The binder covers a helical stretch of HxsD, a His-Xaa-Ser system protein from Enterobacterales, where leucine and isoleucine side chains lie among charged and polar neighbours. Every structure and binding outcome here comes from prediction, and none has been measured.

The target sequence: MNRLTLQKEQYSISVIRQSLYWMTSITEWTLTEKDTTYEVSFKDCNDDTLFQFNRLLNDYTLREQIDIKTRDIRSSIMSKVLASIDERLSQ

The starting design, a three-helix minibinder of 67 residues: MSLSEQSDEVYDEIMEMLEEDLDEEELEELKEKIHEFFDILEEAYKEQFPLTEDAIEYLRRLKREFN

Predicted starting complex, target first:
Amino acid sequence: MNRLTLQKEQYSISVIRQSLYWMTSITEWTLTEKDTTYEVSFKDCNDDTLFQFNRLLNDYTLREQIDIKTRDIRSSIMSKVLASIDERLSQ
Amino acid sequence: MSLSEQSDEVYDEIMEMLEEDLDEEELEELKEKIHEFFDILEEAYKEQFPLTEDAIEYLRRLKREFN
Repeated sequence: MNRLTLQKEQYSISVIRQSLYWMTSITEWTLTEKDTTYEVSFKDCNDDTLFQFNRLLNDYTLREQIDIKTRDIRSSIMSKVLASIDERLSQ
Repeated sequence: MSLSEQSDEVYDEIMEMLEEDLDEEELEELKEKIHEFFDILEEAYKEQFPLTEDAIEYLRRLKREFN
């Protein structure tokens, strides 16, 4: 049984858990948290399993970066809209 | 200028525009700047993150919220 070691510095637990969610339909897995790493084991660990997991890790990492980069713009626009609505209701 | 630097410049410009009350012309300029920001991000991410087609489509969906 192969084990993958993921650095906490590189991957958030959210990215790992979202990726593992989709792996459930392919193979059984375990996730163990260590001091500076996460360790993932797959029951049926082969090249296809590793490829799929790495693909999911990359995809969810990018989604997380997108959320970080765009969140403040979206929040600022929503605040501006809400302030405009509140001003109209107070007058 | 790198894509990361370009995106930071456009981001800063957007945030500055959002500090003011904007007329109709300025709102259209803001929308165009937001689309520019998303386009720069898409180009940068496609270059840095191969095999991330789902995340790129997610970015495109977010961009459509500013149409």

The covered surface runs roughly from R55 to K80 of the target. Target residues are always marked as such, and all others belong to the binder. Each candidate makes one substitution in the parent sequence, the best design so far.

## Candidate 1: Y11W

Can you tell whether Y11W, in helix 1, improves or worsens binding?

Result: It worsens predicted binding greatly. Y11 rests against target I73, but with tryptophan the binder has no reliable placement. The double ring may be too bulky here.

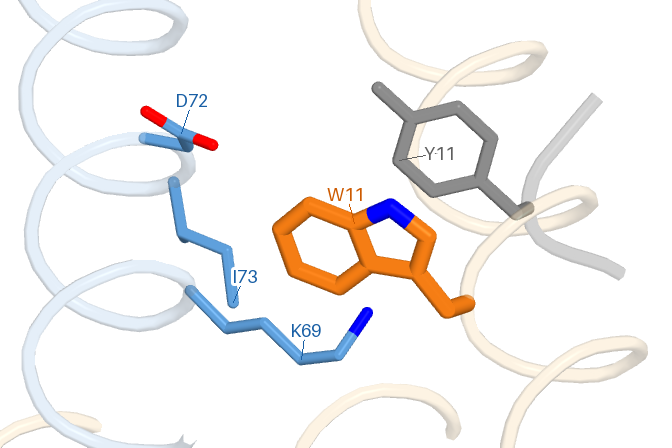
Y11W near target K69, D72 and I73, with the old side chain gray, the new one orange and target residues blue. In every panel, a dashed line is a polar contact in that particular model; the description keeps to bonds found in a majority of the models.

## Candidate 2: I34V

What is the net effect of I34V, in helix 2?

Result: Essentially no predicted effect, and the parent sequence stays. I34 only grazes target I73 and I77. Valine, one carbon smaller and still hydrophobic, grazes just the latter, apparently at little cost.

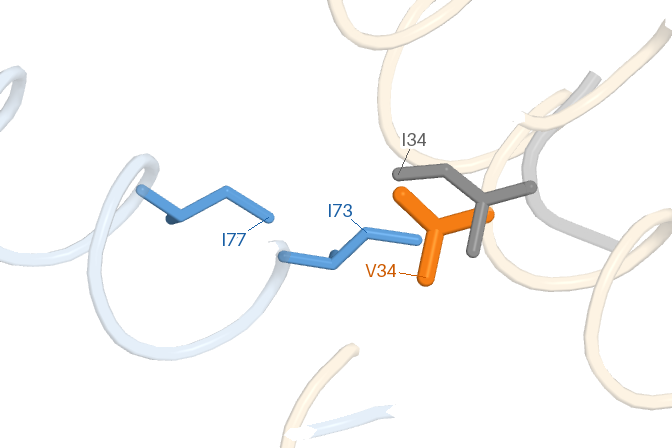
I34V beside target I73 and I77.

## Candidate 3: Y58D

Would ordering Y58D, in helix 3, give us a better binder?

Result: No, a worse one is predicted. Y58 lies against target R63, I66 and D67 and hydrogen-bonds to the last. Aspartate leaves the binding arrangement uncertain, plausibly because it lacks the ring's surface and reach.

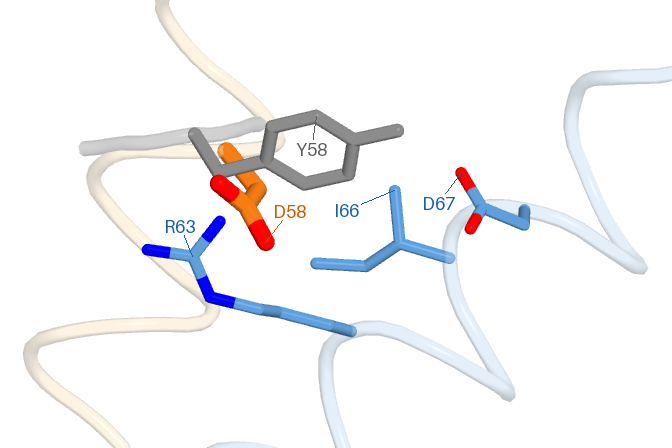
Y58D laid onto the parent's pose, with target R63, I66 and D67.

## Candidate 4: Y58S

Does Y58S, at the same position, improve or worsen binding?

Result: It worsens computed binding severely, again without a dependable pose. Serine has a hydroxyl, but is probably too short to replace either tyrosine's packing or its hydrogen bond to target D67.

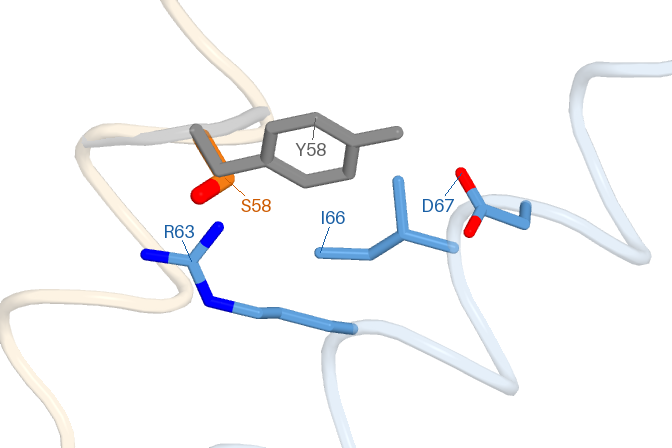
Y58S laid onto the parent's pose, with target R63, I66 and D67.

## Candidate 5: Y11H

What is the net effect of Y11H, back in helix 1?

Result: A net gain in predicted binding, so H11 joins the parent sequence. Histidine keeps the contact with target I73, while M15 now meets target D72, and F37 and L41 meet target K69. Given tryptophan's result, a smaller ring may let the neighbouring side chains settle closer.

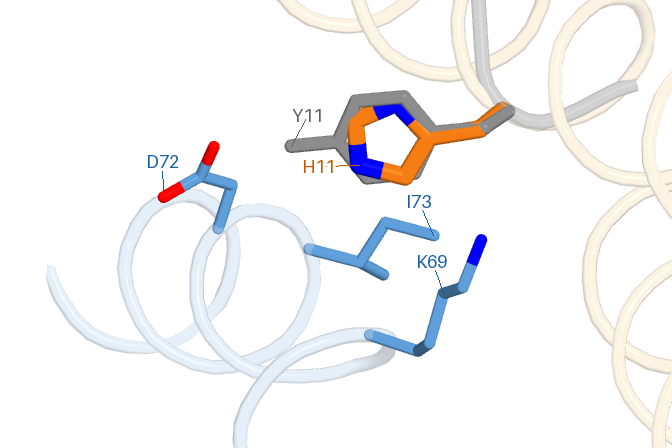
Y11H near target K69, D72 and I73.

## Candidate 6: L59Y

Would L59Y, in helix 3, give us a better binder?

Result: No, a far worse one in the model. Both side chains touch target I66, and Y45 gains target Q65. However, T52 leaves target N58 and L62, and the backbone hydrogen bond between A55 and target D59 disappears. The larger ring may wedge this region apart.

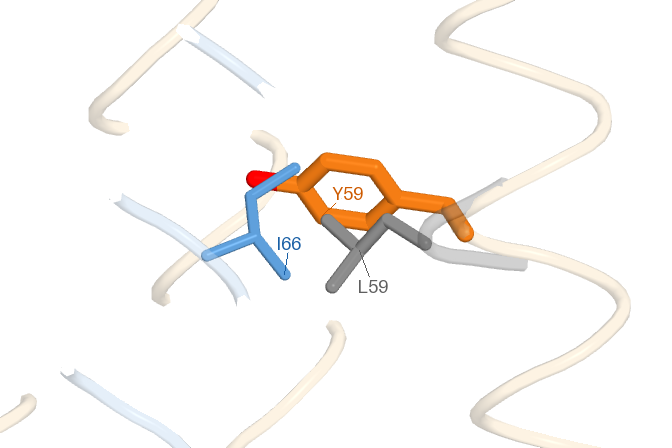
L59Y against target I66.

## Candidate 7: F38R

Can you tell whether F38R, in helix 2, helps or hurts?

Result: It hurts predicted binding badly. F38 presses on target T70, whereas arginine finds no lasting partner. M15, F49 and L62 of the binder gain contacts, but M15 loses target D72, and T52 loses target N58 and L62. A flexible, charged chain seems a poor substitute for the ring.

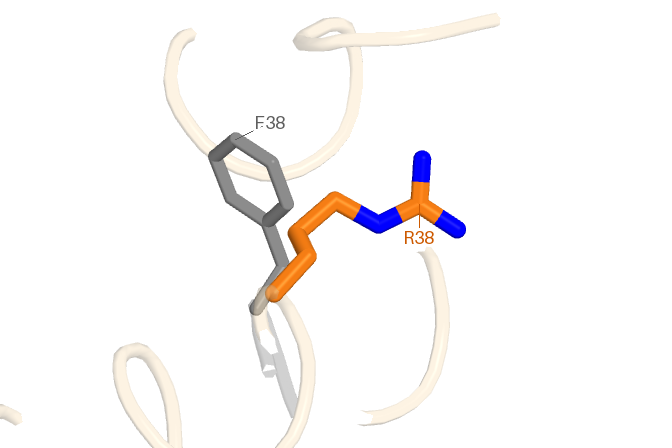
F38R, with the old binder laid onto the new pose.

## Candidate 8: F38V

What is the net effect of F38V?

Result: A large loss in computed binding. Valine is hydrophobic but probably too short, since steady contact with target T70 vanishes. T52 trades its packing for a hydrogen bond to target D59, A55 loses its backbone bond there, and L18 gains target S76.

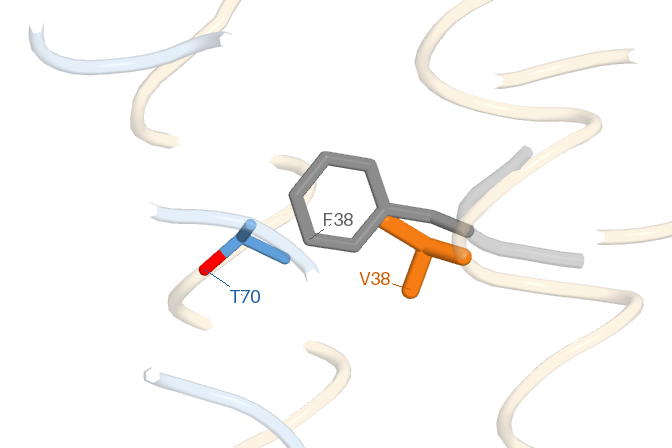
F38V near target T70.

## Candidate 9: F66I

Would ordering F66I, late in helix 3, give us a better binder?

Result: No, we expect a worse one. F66 reaches target I73, R74 and I77, while isoleucine holds none of them steadily, although M15 picks up target S76. Spanning this patch seems to take the larger ring.

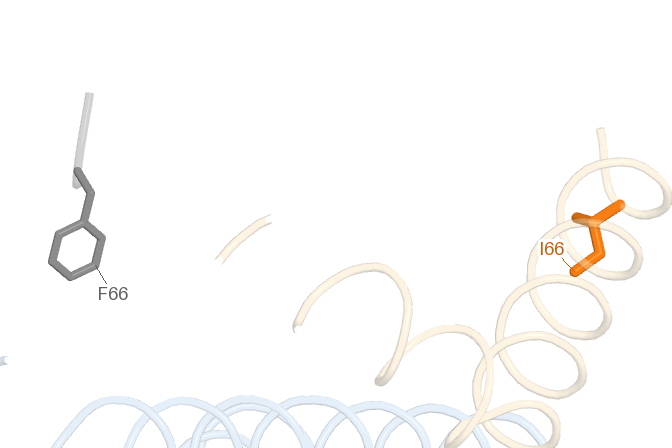
F66I, with the old binder laid onto the new pose.

## Candidate 10: T52A

Does T52A, in the loop before helix 3, improve or worsen binding?

Result: It improves predicted binding, and A52 is carried forward. Threonine sits against target N58 and L62, while alanine merely brushes target D59 and L62. R61 also comes near the similarly charged target R63. These contacts do not explain the gain.

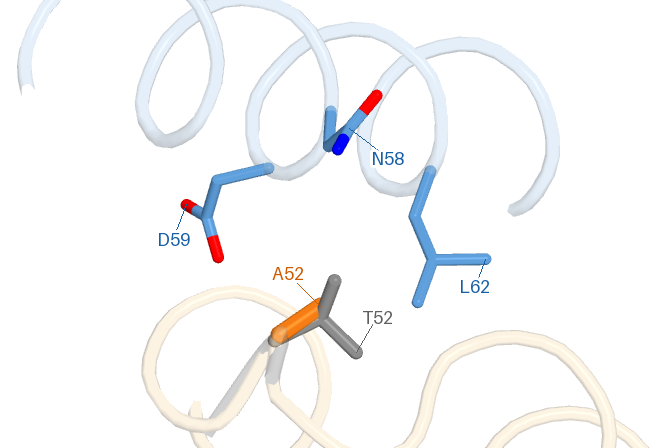
T52A beside target N58, D59 and L62.

## Candidate 11: I14M

What does I14M, in helix 1, do on balance?

Result: Modelled binding is about the same, so I14 stays. Either side chain covers target I73. H11 and F37 lose that contact, perhaps offset by M15 reaching target S76 and D21 forming a salt bridge with target K80.

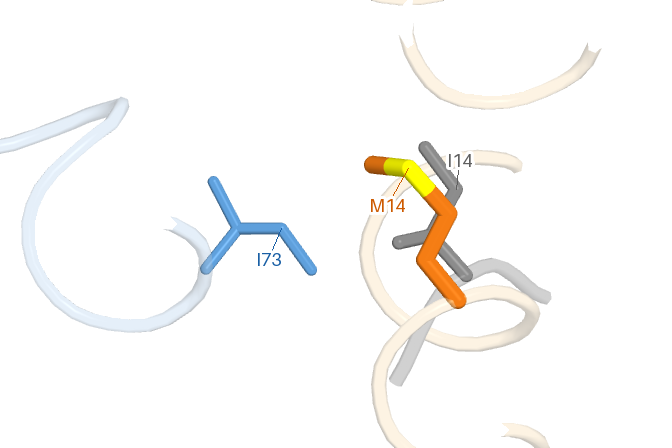
I14M against target I73.

## Candidate 12: I34E

Would I34E, in helix 2, give us a better binder?

Result: No, the prediction is a worse one. Glutamate loses the slight contact with target I73 and still skims target I77. Valine does the same harmlessly, so the cost may come from placing charge in hydrophobic surroundings.

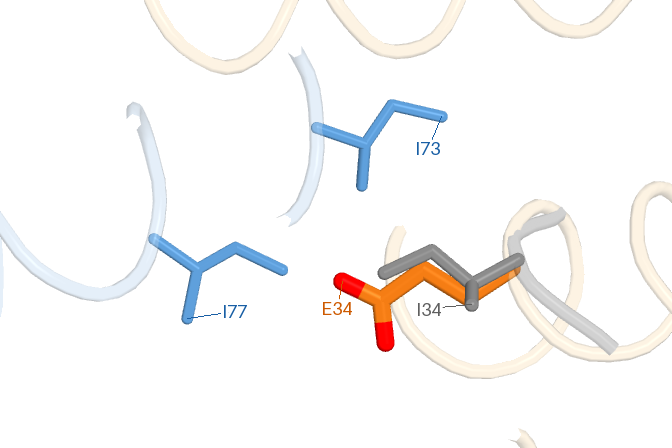
I34E beside target I73 and I77.

## Candidate 13: F49K

Can you tell whether F49K, in the loop after helix 2, improves or worsens binding?

Result: It sharply worsens predicted binding. Lysine retains contact with target L62 and F37 gains target T70, but A55 stops packing against target D59. A slender, charged side chain probably covers leucine less well than a nonpolar ring.

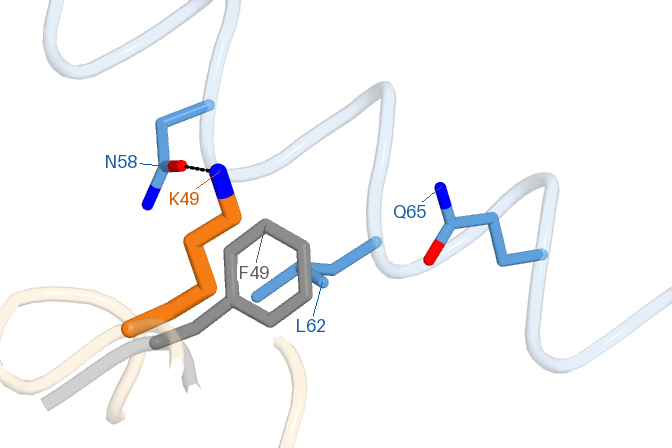
F49K near target N58, L62 and Q65.

## Candidate 14: D8P

What is the net effect of D8P, in helix 1?

Result: A net loss in modelled binding. D8 forms a salt bridge with target K69, while proline makes no stable contact, and A55 loses its packing on target D59. Besides removing the charge, proline may distort the helix.

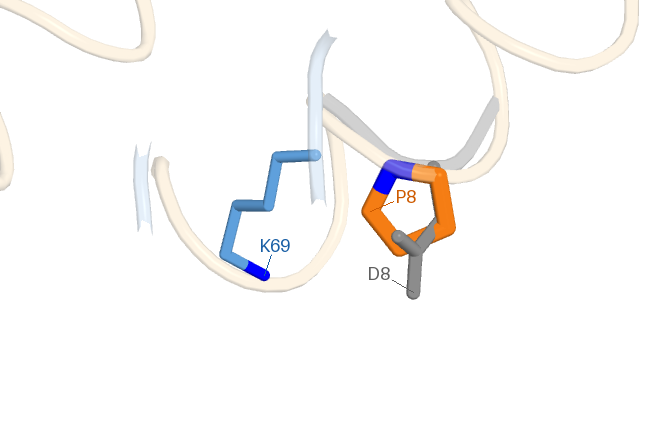
D8P near target K69.

## Candidate 15: F38M

Would ordering F38M, in helix 2, give us a better binder?

Result: No, a worse one is expected. Methionine preserves contact with target T70, which may explain why it costs less than arginine or valine. Phenylalanine's flat, rigid ring apparently fits better still.

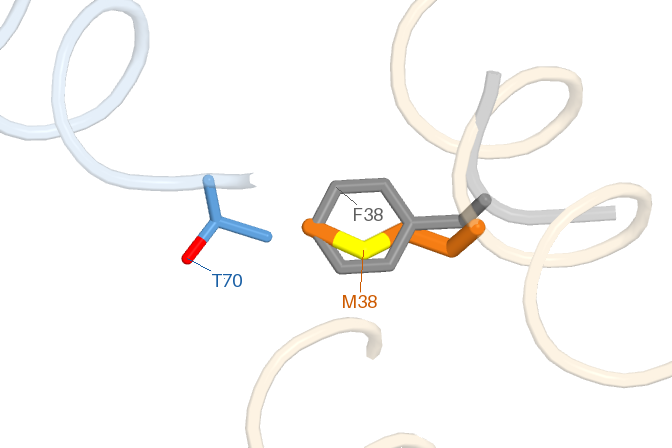
F38M against target T70.

## Candidate 16: L51G

Does L51G, in the loop before helix 3, help or hurt?

Result: It helps predicted binding, and G51 enters the parent sequence. Leucine has no consistent target contact, and glycine only brushes target N58 and D59. Neighbouring P50, however, gains a backbone hydrogen bond to target N58, perhaps because glycine lets the loop bend more freely.

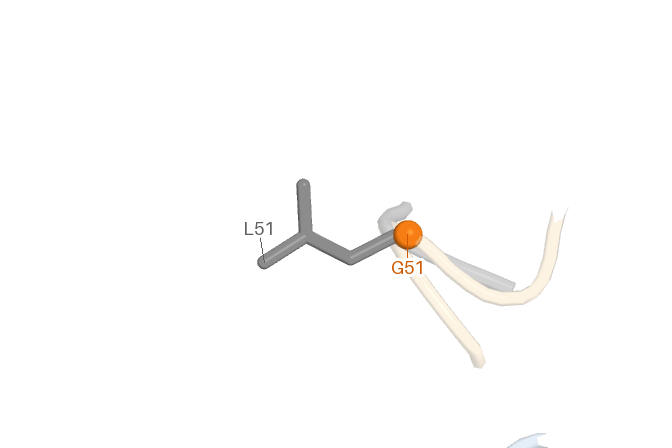
Close-up of L51G.

## Candidate 17: L59A

What does L59A, in helix 3, do on balance?

Result: Computed binding falls steeply. Alanine still touches target I66 and F37 gains target T70, but the loop loses its links from F49 to target T61, P50 to target N58 and A52 to target D59. With tyrosine also costly, leucine's size seems to matter.

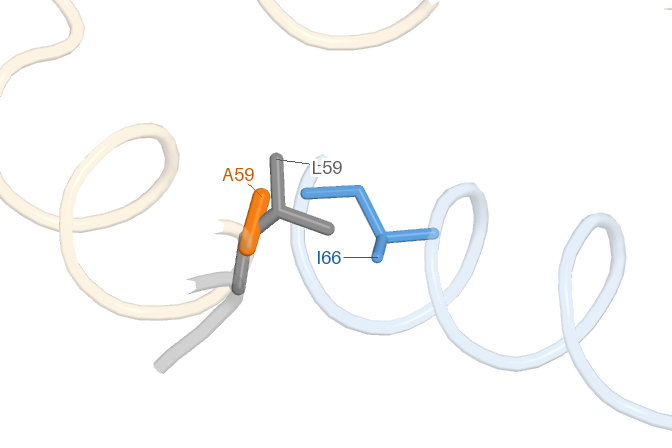
L59A against target I66.

## Candidate 18: E53M

Would E53M, at the start of helix 3, give us a better binder?

Result: No, a worse one is predicted. E53 hardly touches target D59, and methionine has no settled contact. The same loop contacts disappear as with L59A, suggesting an indirect effect on loop shape.

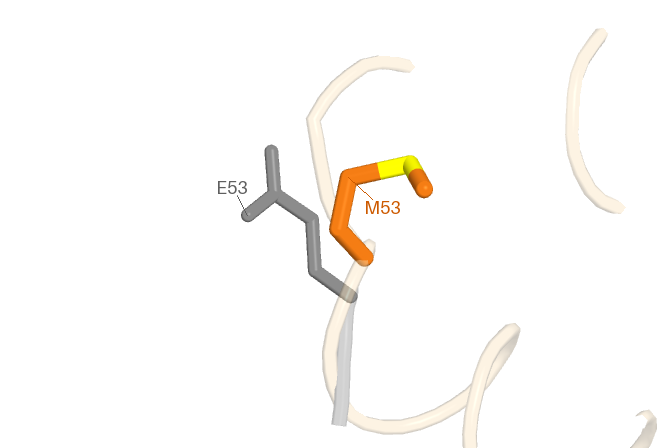
Close-up of E53M.

## What the predictions favor

The best design carries Y11H, T52A and L51G. It is predicted to bind far better than the start, with a confidently modelled interface.

Its sequence: MSLSEQSDEVHDEIMEMLEEDLDEEELEELKEKIHEFFDILEEAYKEQFPGAEDAIEYLRRLKREFN

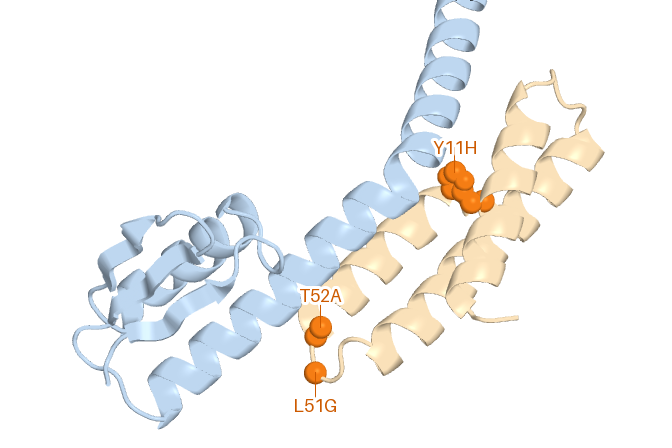
The final complex, with the target pale blue, the binder pale orange and the substitutions Y11H, L51G and T52A marked by orange spheres.

So what does this target want? The predictions favor nonpolar cover along its helical face, particularly from aromatic rings: F49 on target L62, F38 on target T70, F66 on target I73 and I77, and Y58 on target I66 with a hydrogen bond to target D67. Size matters too, with leucine preferred at binder position 59 and compact histidine at 11. Position 14 tolerates methionine, and 34 tolerates valine.

Around this core, the predictions favor D8 paired with target K69, glutamate retained at 53, and small loop residues at 51 and 52. They argue against removing those aromatic rings, adding bulk at 11 or 59, shrinking 59, placing charge at 34, 38 or 49, and putting proline at 8.